# Mutating a nanobody against a Campylobacter coli N-acetyltransferase

One target tyrosine stands out at this site: it sits on a strand, with four side chains of the starting nanobody gathered against it. The target is UDP-4-amino-4,6-dideoxy-N-acetyl-beta-L-altrosamine N-acetyltransferase from Campylobacter coli. Every structure and binding effect described here is computed rather than measured.

Target sequence: MIKLKNFTELNSQEIELIFKWRNHPDINQFMKTKYIDFEEHLRFLKKLHQDSSKKYFLVFQDEQIIGVIDFVNITTKSCEFGLYAKPNLKGVGQILMNEIIKYAFENLKVNHFTIYDEDKDFYHICLKQSDCKALPS

Starting nanobody: EVQLVESGGGVVQPGGSLRLSCAASGSIDSIRIMAWYRQAPGKQRELVALIKSSGSTESADSVKGRFTISRVNAKDTVYLQMNSLRPEDTALYYCYMAGIRGGRFAFYWGQGTLVTVSS

The predicted pose of the binder on its target:
Amino acid sequence: MIKLKNFTELNSQEIELIFKWRNHPDINQFMKTKYIDFEEHLRFLKKLHQDSSKKYFLVFQDEQIIGVIDFVNITTKSCEFGLYAKPNLKGVGQILMNEIIKYAFENLKVNHFTIYDEDKDFYHICLKQSDCKALPS
Amino acid sequence: EVQLVESGGGVVQPGGSLRLSCAASGSIDSIRIMAWYRQAPGKQRELVALIKSSGSTESADSVKGRFTISRVNAKDTVYLQMNSLRPEDTALYYCYMAGIRGGRFAFYWGQGTLVTVSS
Repeated sequence: MIKLKNFTELNSQEIELIFKWRNHPDINQFMKTKYIDFEEHLRFLKKLHQDSSKKYFLVFQDEQIIGVIDFVNITTKSCEFGLYAKPNLKGVGQILMNEIIKYAFENLKVNHFTIYDEDKDFYHICLKQSDCKALPS
Repeated sequence: EVQLVESGGGVVQPGGSLRLSCAASGSIDSIRIMAWYRQAPGKQRELVALIKSSGSTESADSVKGRFTISRVNAKDTVYLQMNSLRPEDTALYYCYMAGIRGGRFAFYWGQGTLVTVSS
């Protein structure tokens, strides 16, 4: 059972958890600012309440936290999205990607989604959610 | 904010040629795919041609030998050279780019440029 929890609804333990993940080397190497302090983290979370162009979710599988998915700069003609797994957790990348695709079609009402696998120099464009199931192996 | 701007659409007689261009107005860190799609009235949007960052290309069977996609090195600009145009090529043509921006995967659509092929 997969559950998404909006960052605007996190409890204090979850807020501390994602703060530690945000500053974890496996994750922060991809951020503009590698390290943030807790006050900056809280300001970020507060701003999310007021910013409809951004959605961040803590992802649960069977009550276990497995990672984060996010969507930023959402418009009618564009979307930017990201994901990261809980540090040291393996094998959840496809689960997190499936939740991104689901949210994009069902909540953001996109009319397509592009999957690109740089390792295989492969892309697949889904014109509806069911088309995203046909990924090559 | 990134916007894609298409140009080059218009009205042309069968057998004629047009060249579409599309440029990104903004910074995309790494463009992985540039493509042209088209949508005729009452039909689904379909891929016409794409070019990958590797330089490899793909085209719909219906346009092979007639349409050529290309890009300018080190620029966020893609072209579609359309030759031997037919009435069935009449459609709204959309620019599409996908890539990496700010550590995230991103995709962008243009507004579309109309191509009409009629006598």

Numbering runs sequentially along each chain, and all mutations are in the binder.

## Trial 1: Ile100 to Trp

Ile100 to Trp is predicted to benefit binding relative to the starting design. In CDR3, the isoleucine has no steady partner, whereas the larger indole reaches target Tyr116. That aromatic packing plausibly outweighs the loss of some CDR2 contacts with target Asp121 and Tyr123. The variant becomes the running best.

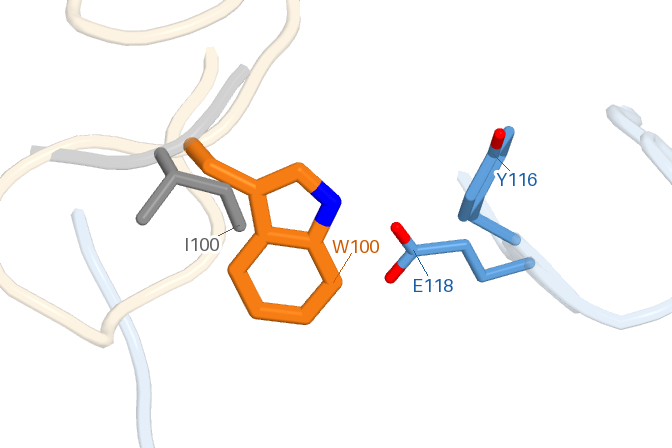
Ile100 to Trp near target Tyr116 and Glu118, with the old side chain gray, the new one orange and target residues blue. The close-ups each come from a single predicted structure, whose polar contacts are dashed; the text goes by what most predictions agree on, which may be fewer bonds.

## Trial 2: Phe105 to Met

The Phe105 to Met variant is predicted to perform far worse than the running best. This CDR3 residue keeps its backbone hydrogen bond to target Phe81 and its packing against target Phe81 and Tyr116, but loses target Thr114. In these surroundings, the flexible chain may fill the space less well than the ring.

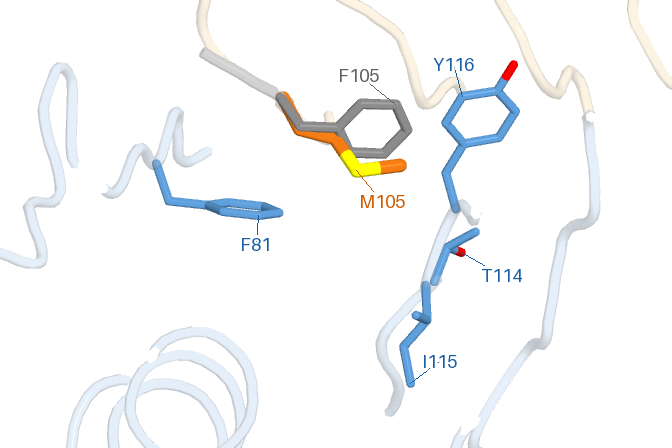
Phe105 to Met near target Phe81, Thr114 and Tyr116.

## Trial 3: Phe107 to Gly

There is reason to expect that Phe107 to Gly strengthens binding. This CDR3 position gives up target Cys79 and Phe113 for a hydrogen bond from its backbone to target His112. Meanwhile, binder Lys52 and Ser54 gain hydrogen bonds to target Asp121, so removing the ring may let the nanobody settle differently. The mutation is kept.

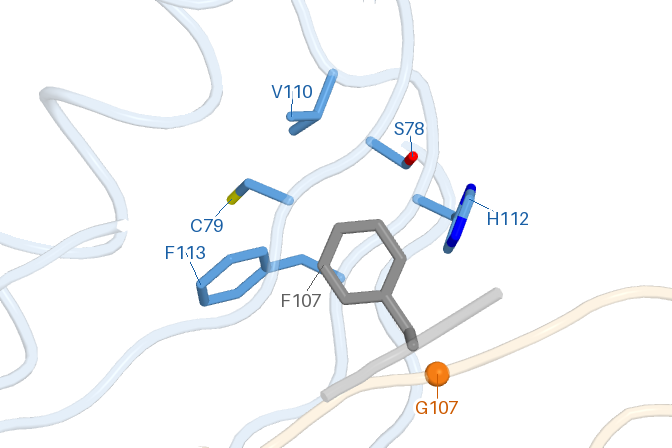
Phe107 to Gly near target Cys79, His112 and Phe113.

## Trial 4: Ile33 to Val, Ser56 to Tyr, Tyr108 to Lys

Ile33 to Val, Ser56 to Tyr and Tyr108 to Lys together give a much looser predicted binder. In CDR1, Val33 still meets target Tyr123, while in CDR2 the new tyrosine finds no lasting partner. In CDR3, Lys108 turns a hydrogen bond with target Glu80 into a salt bridge. These contacts don't explain the drop, and no single mutation can be blamed.

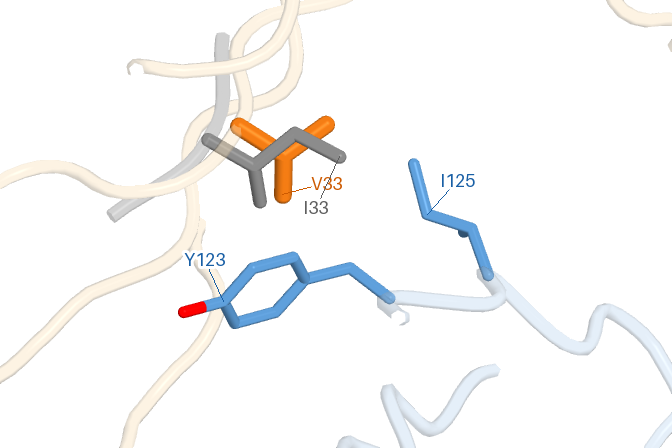
Ile33 to Val near target Tyr123 and Ile125.

## Trial 5: Lys52 to Arg

After Lys52 to Arg, modelled binding is worse than that of the running best. This CDR2 residue moves its hydrogen bond from the backbone of target Asp121 to that of Tyr123 and stops packing against the tyrosine. Other contacts with target Glu118 and Asp121 disappear too, suggesting that the bulkier group unsettles its present neighbours.

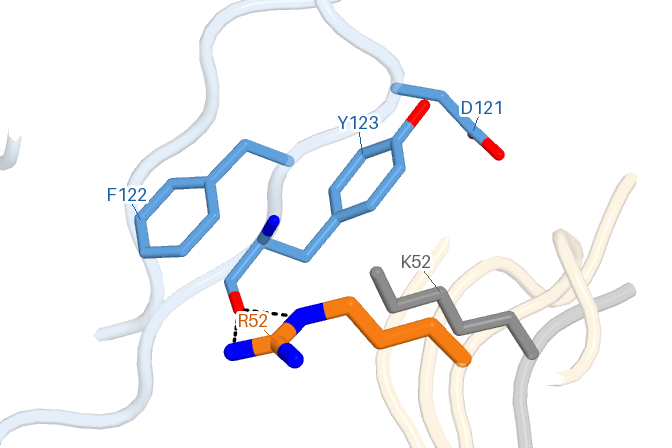
Lys52 to Arg near target Asp121, Phe122 and Tyr123.

## Trial 6: Gly102 to Asp

Gly102 to Asp is predicted to be neutral for binding. The CDR3 glycine makes no consistent contact, and aspartate only grazes target Lys32, probably too lightly for the opposite charges to matter. The running best is unchanged.

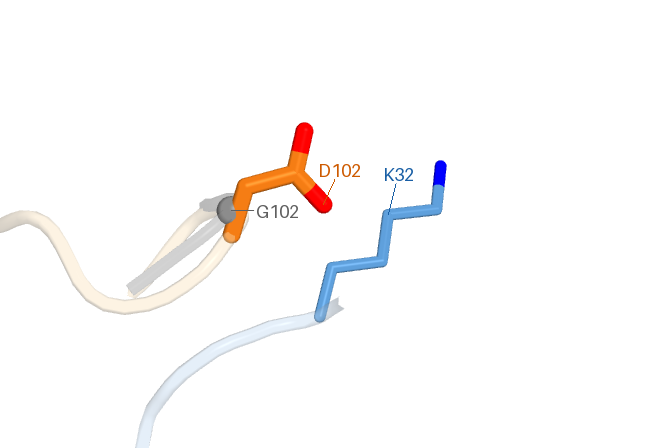
Gly102 to Asp near target Lys32.

## Trial 7: Tyr96 to Phe

The Tyr96 to Phe variant fares far worse than the running best in the prediction. At the base of CDR3, the tyrosine lies against target His112 and Ile125 and hydrogen bonds to target Thr114. Phenylalanine still touches Thr114 and Ile125 but loses the bond and the histidine contact. The hydroxyl appears to be an important anchor.

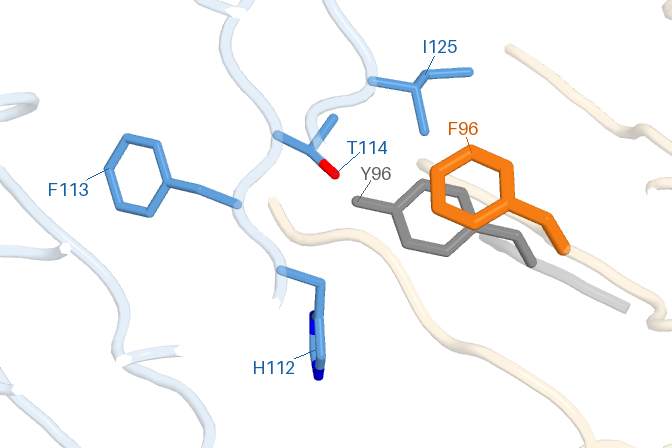
Tyr96 to Phe near target His112, Thr114 and Ile125.

## Trial 8: Arg32 to Asp

Arg32 to Asp is expected to weaken binding. Both CDR1 side chains rest against target Tyr123, but only arginine forms a salt bridge with target Glu118. Reversing the charge probably turns attraction into repulsion.

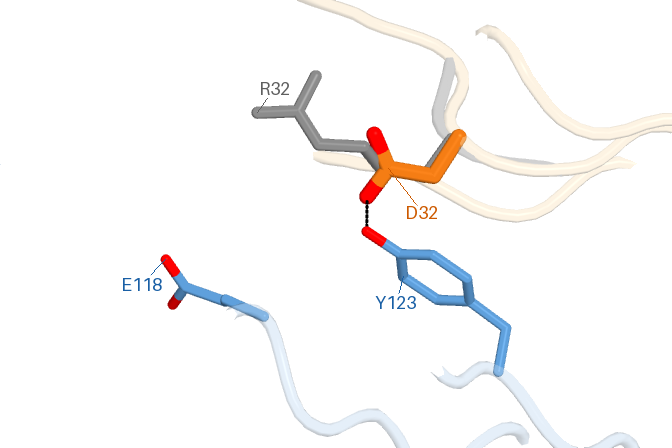
Arg32 to Asp near target Glu118 and Tyr123.

## Trial 9: Ser54 to Thr

Ser54 to Thr is predicted to make the nanobody a looser binder. This CDR2 residue keeps its hydrogen bond to target Asp121 and, with an extra methyl group, adds packing there. The contacts offer no clear reason for the decline.

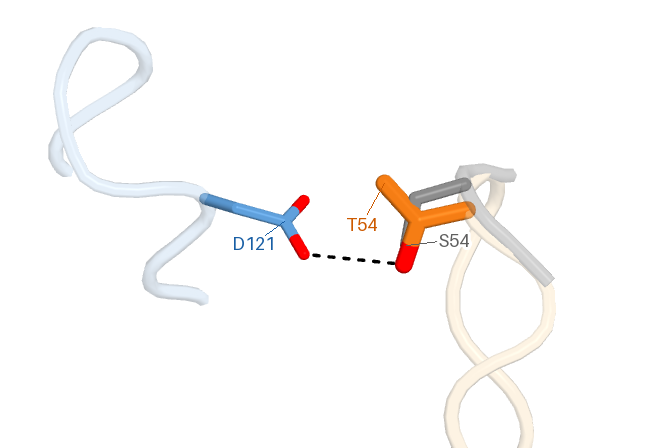
Ser54 to Thr near target Asp121.

## Trial 10: Trp100 to Ile, Phe105 to Gly, Gly107 to Phe

After Trp100 to Ile, Phe105 to Gly and Gly107 to Phe, computed binding is far worse. Position 100 loses target Tyr116 and Glu118. Gly105 retains its backbone bond but sheds all packing against target Phe81, Thr114, Tyr116 and Tyr123. Phe107 regains target Cys79, and the binder shifts. Both earlier gains are undone at once, so the cost of Gly105 cannot be separated out.

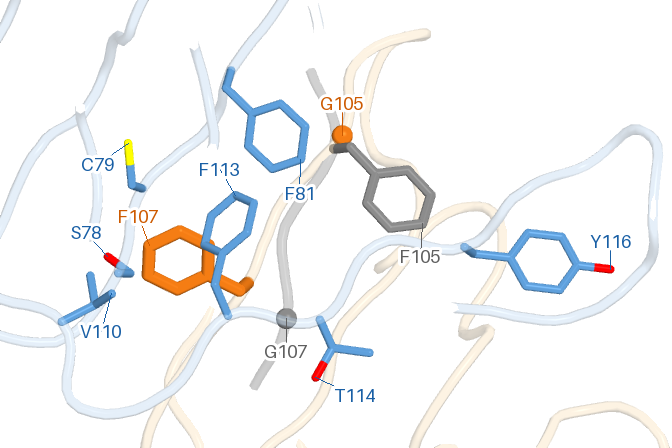
Phe105 to Gly and Gly107 to Phe near target Cys79, Phe81, Phe113 and Tyr116.

## Trial 11: Lys52 to Arg, Gly102 to Asp, Phe105 to Met

Combining Lys52 to Arg, Gly102 to Asp and Phe105 to Met is predicted to benefit binding. Arg52 leans on target Phe122 and bonds to the backbone of target Tyr123, while Asp102 brushes target Phe30 and Lys32. Met105 now holds all of the phenylalanine's partners, including target Thr114. Elsewhere, binder Trp100 gains packing and a hydrogen bond with target Tyr123, and binder Arg32 moves its salt bridge from target Glu118 to Asp121.

Individually, these mutations come out worse, neutral and far worse, so the gain seems to arise from a joint rearrangement. All three enter the running best.

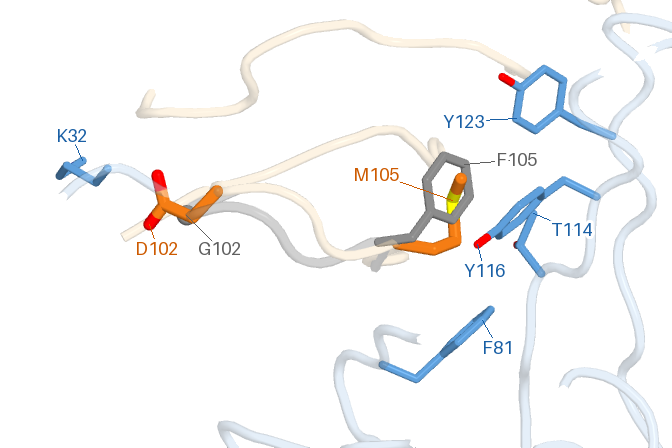
Phe105 to Met and Gly102 to Asp near target Lys32, Phe81, Thr114, Tyr116 and Tyr123.

## Trial 12: Tyr96 to Pro

The Tyr96 to Pro variant is computed to perform far worse than the running best. Proline keeps only target Ile125, the hydrogen bonds to target His112 and Thr114 vanish, and the binder moves. This again points to the hydroxyl, though proline may also distort the backbone.

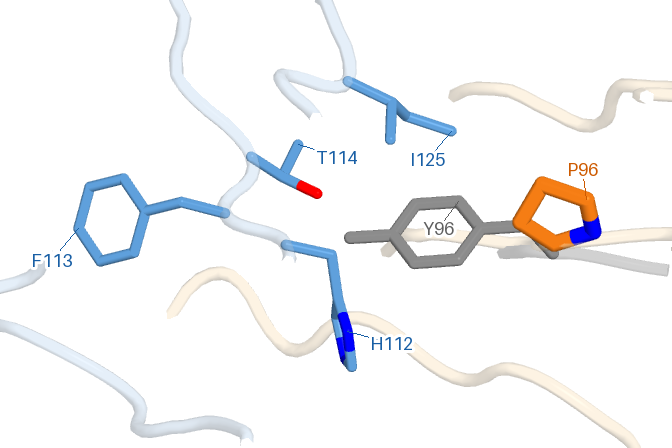
Tyr96 to Pro near target His112, Thr114 and Ile125.

## Trial 13: Arg32 to Asp

Arg32 to Asp, tried on the new running best, is expected to make binding much weaker. It removes the salt bridge to target Asp121 and presumably sets two acids against each other. The variant cannot be placed reliably on the target, so its contacts are unknown.

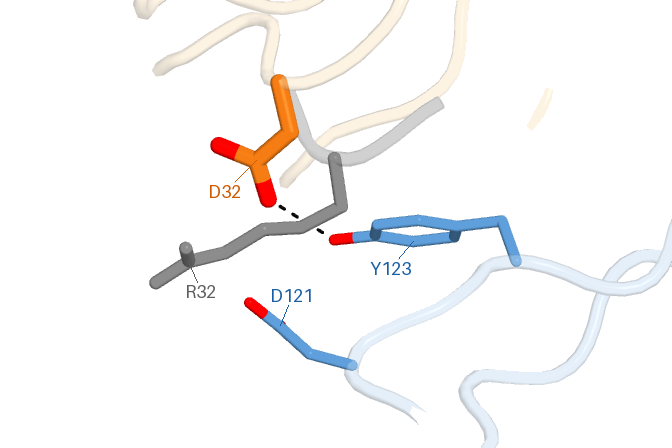
Arg32 to Asp with target Asp121 and Tyr123.

## Trial 14: Arg32 to Ile

Arg32 to Ile yields a far looser binder in the model. Isoleucine preserves contact with target Tyr123 but cannot pair with target Asp121, and binder Trp100 and Met105 both lose target Tyr116. Since a neutral replacement also suffers, the positive charge itself probably matters.

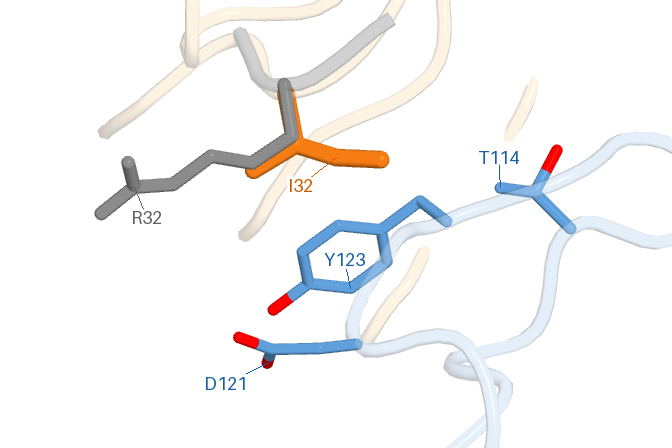
Arg32 to Ile near target Thr114, Asp121 and Tyr123.

## Trial 15: Arg32 to Ile, Ser53 to Pro, Tyr108 to Asp

With Arg32 to Ile, Ser53 to Pro and Tyr108 to Asp, predicted binding is far worse. Ile32 and CDR2's Pro53 both sit against target Tyr123, but binder Trp100 lets go of it, and the salt bridge to target Asp121 is gone. Position 108 trades a glancing contact with target Glu80 for one with His112. Ile32 alone is costly, leaving the effect of the other two unclear.

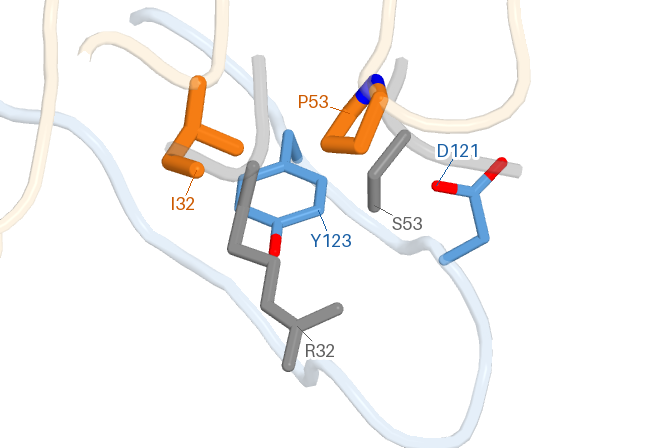
Arg32 to Ile and Ser53 to Pro near target Asp121 and Tyr123.

## Trial 16: Arg52 to Met, Ala106 to Arg, Gly107 to Thr

Arg52 to Met, Ala106 to Arg and Gly107 to Thr are together predicted to be strongly detrimental. Beforehand, Arg52 engages target Phe122 and Tyr123, Ala106 lies against target Glu80, and Gly107 skims target His112. Larger side chains might crowd CDR3, but no dependable model of the complex emerges to check this.

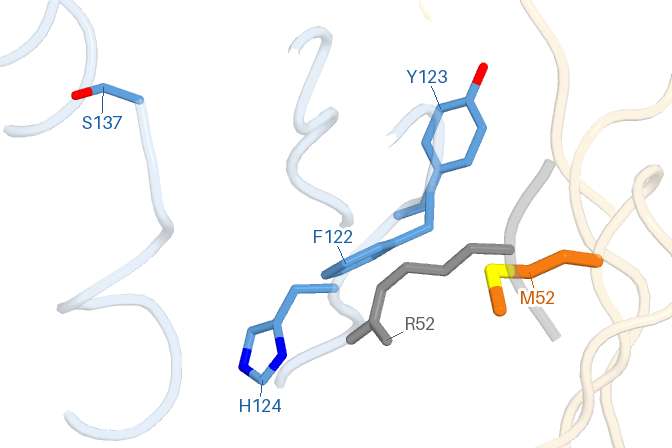
Arg52 to Met with target Phe122, Tyr123 and His124.

## The final design and what this target wants

The overall best comes from trial 11 and is predicted to bind far better than the start. It carries Lys52 to Arg, Ile100 to Trp, Gly102 to Asp, Phe105 to Met and Phe107 to Gly.

Final sequence: EVQLVESGGGVVQPGGSLRLSCAASGSIDSIRIMAWYRQAPGKQRELVALIRSSGSTESADSVKGRFTISRVNAKDTVYLQMNSLRPEDTALYYCYMAGWRDGRMAGYWGQGTLVTVSS

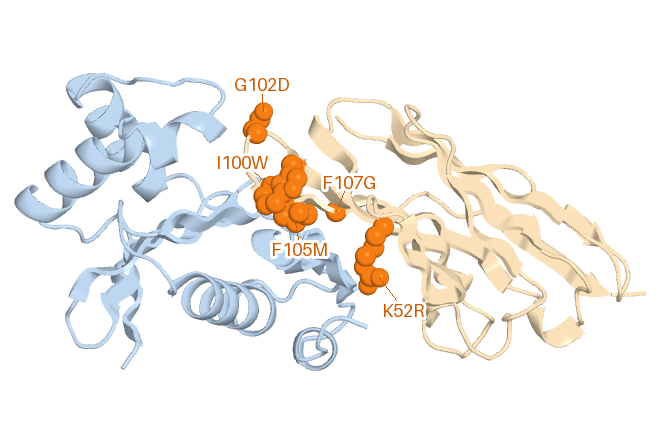
The final complex, with the target pale blue, the binder pale orange and side chains that differ from the start as orange spheres.

The predictions favor two polar anchors on the binder: a positive Arg32 facing target Glu118 or Asp121, and Tyr96 with its hydroxyl at target His112 and Thr114. They also favor large hydrophobic side chains, with Trp100 on target Tyr116 and Tyr123, and position 105 covering target Phe81 and Thr114. At binder position 107, glycine is preferred to phenylalanine. Binder Arg101 and Arg104 pair with target Glu80 and Asp70, though no trial tests them.

The models argue against removing the charge at binder position 32, losing the hydroxyl at 96, or putting threonine at 54. Arg52 and Met105 are favored only as a set with Asp102, so avoid introducing either alone.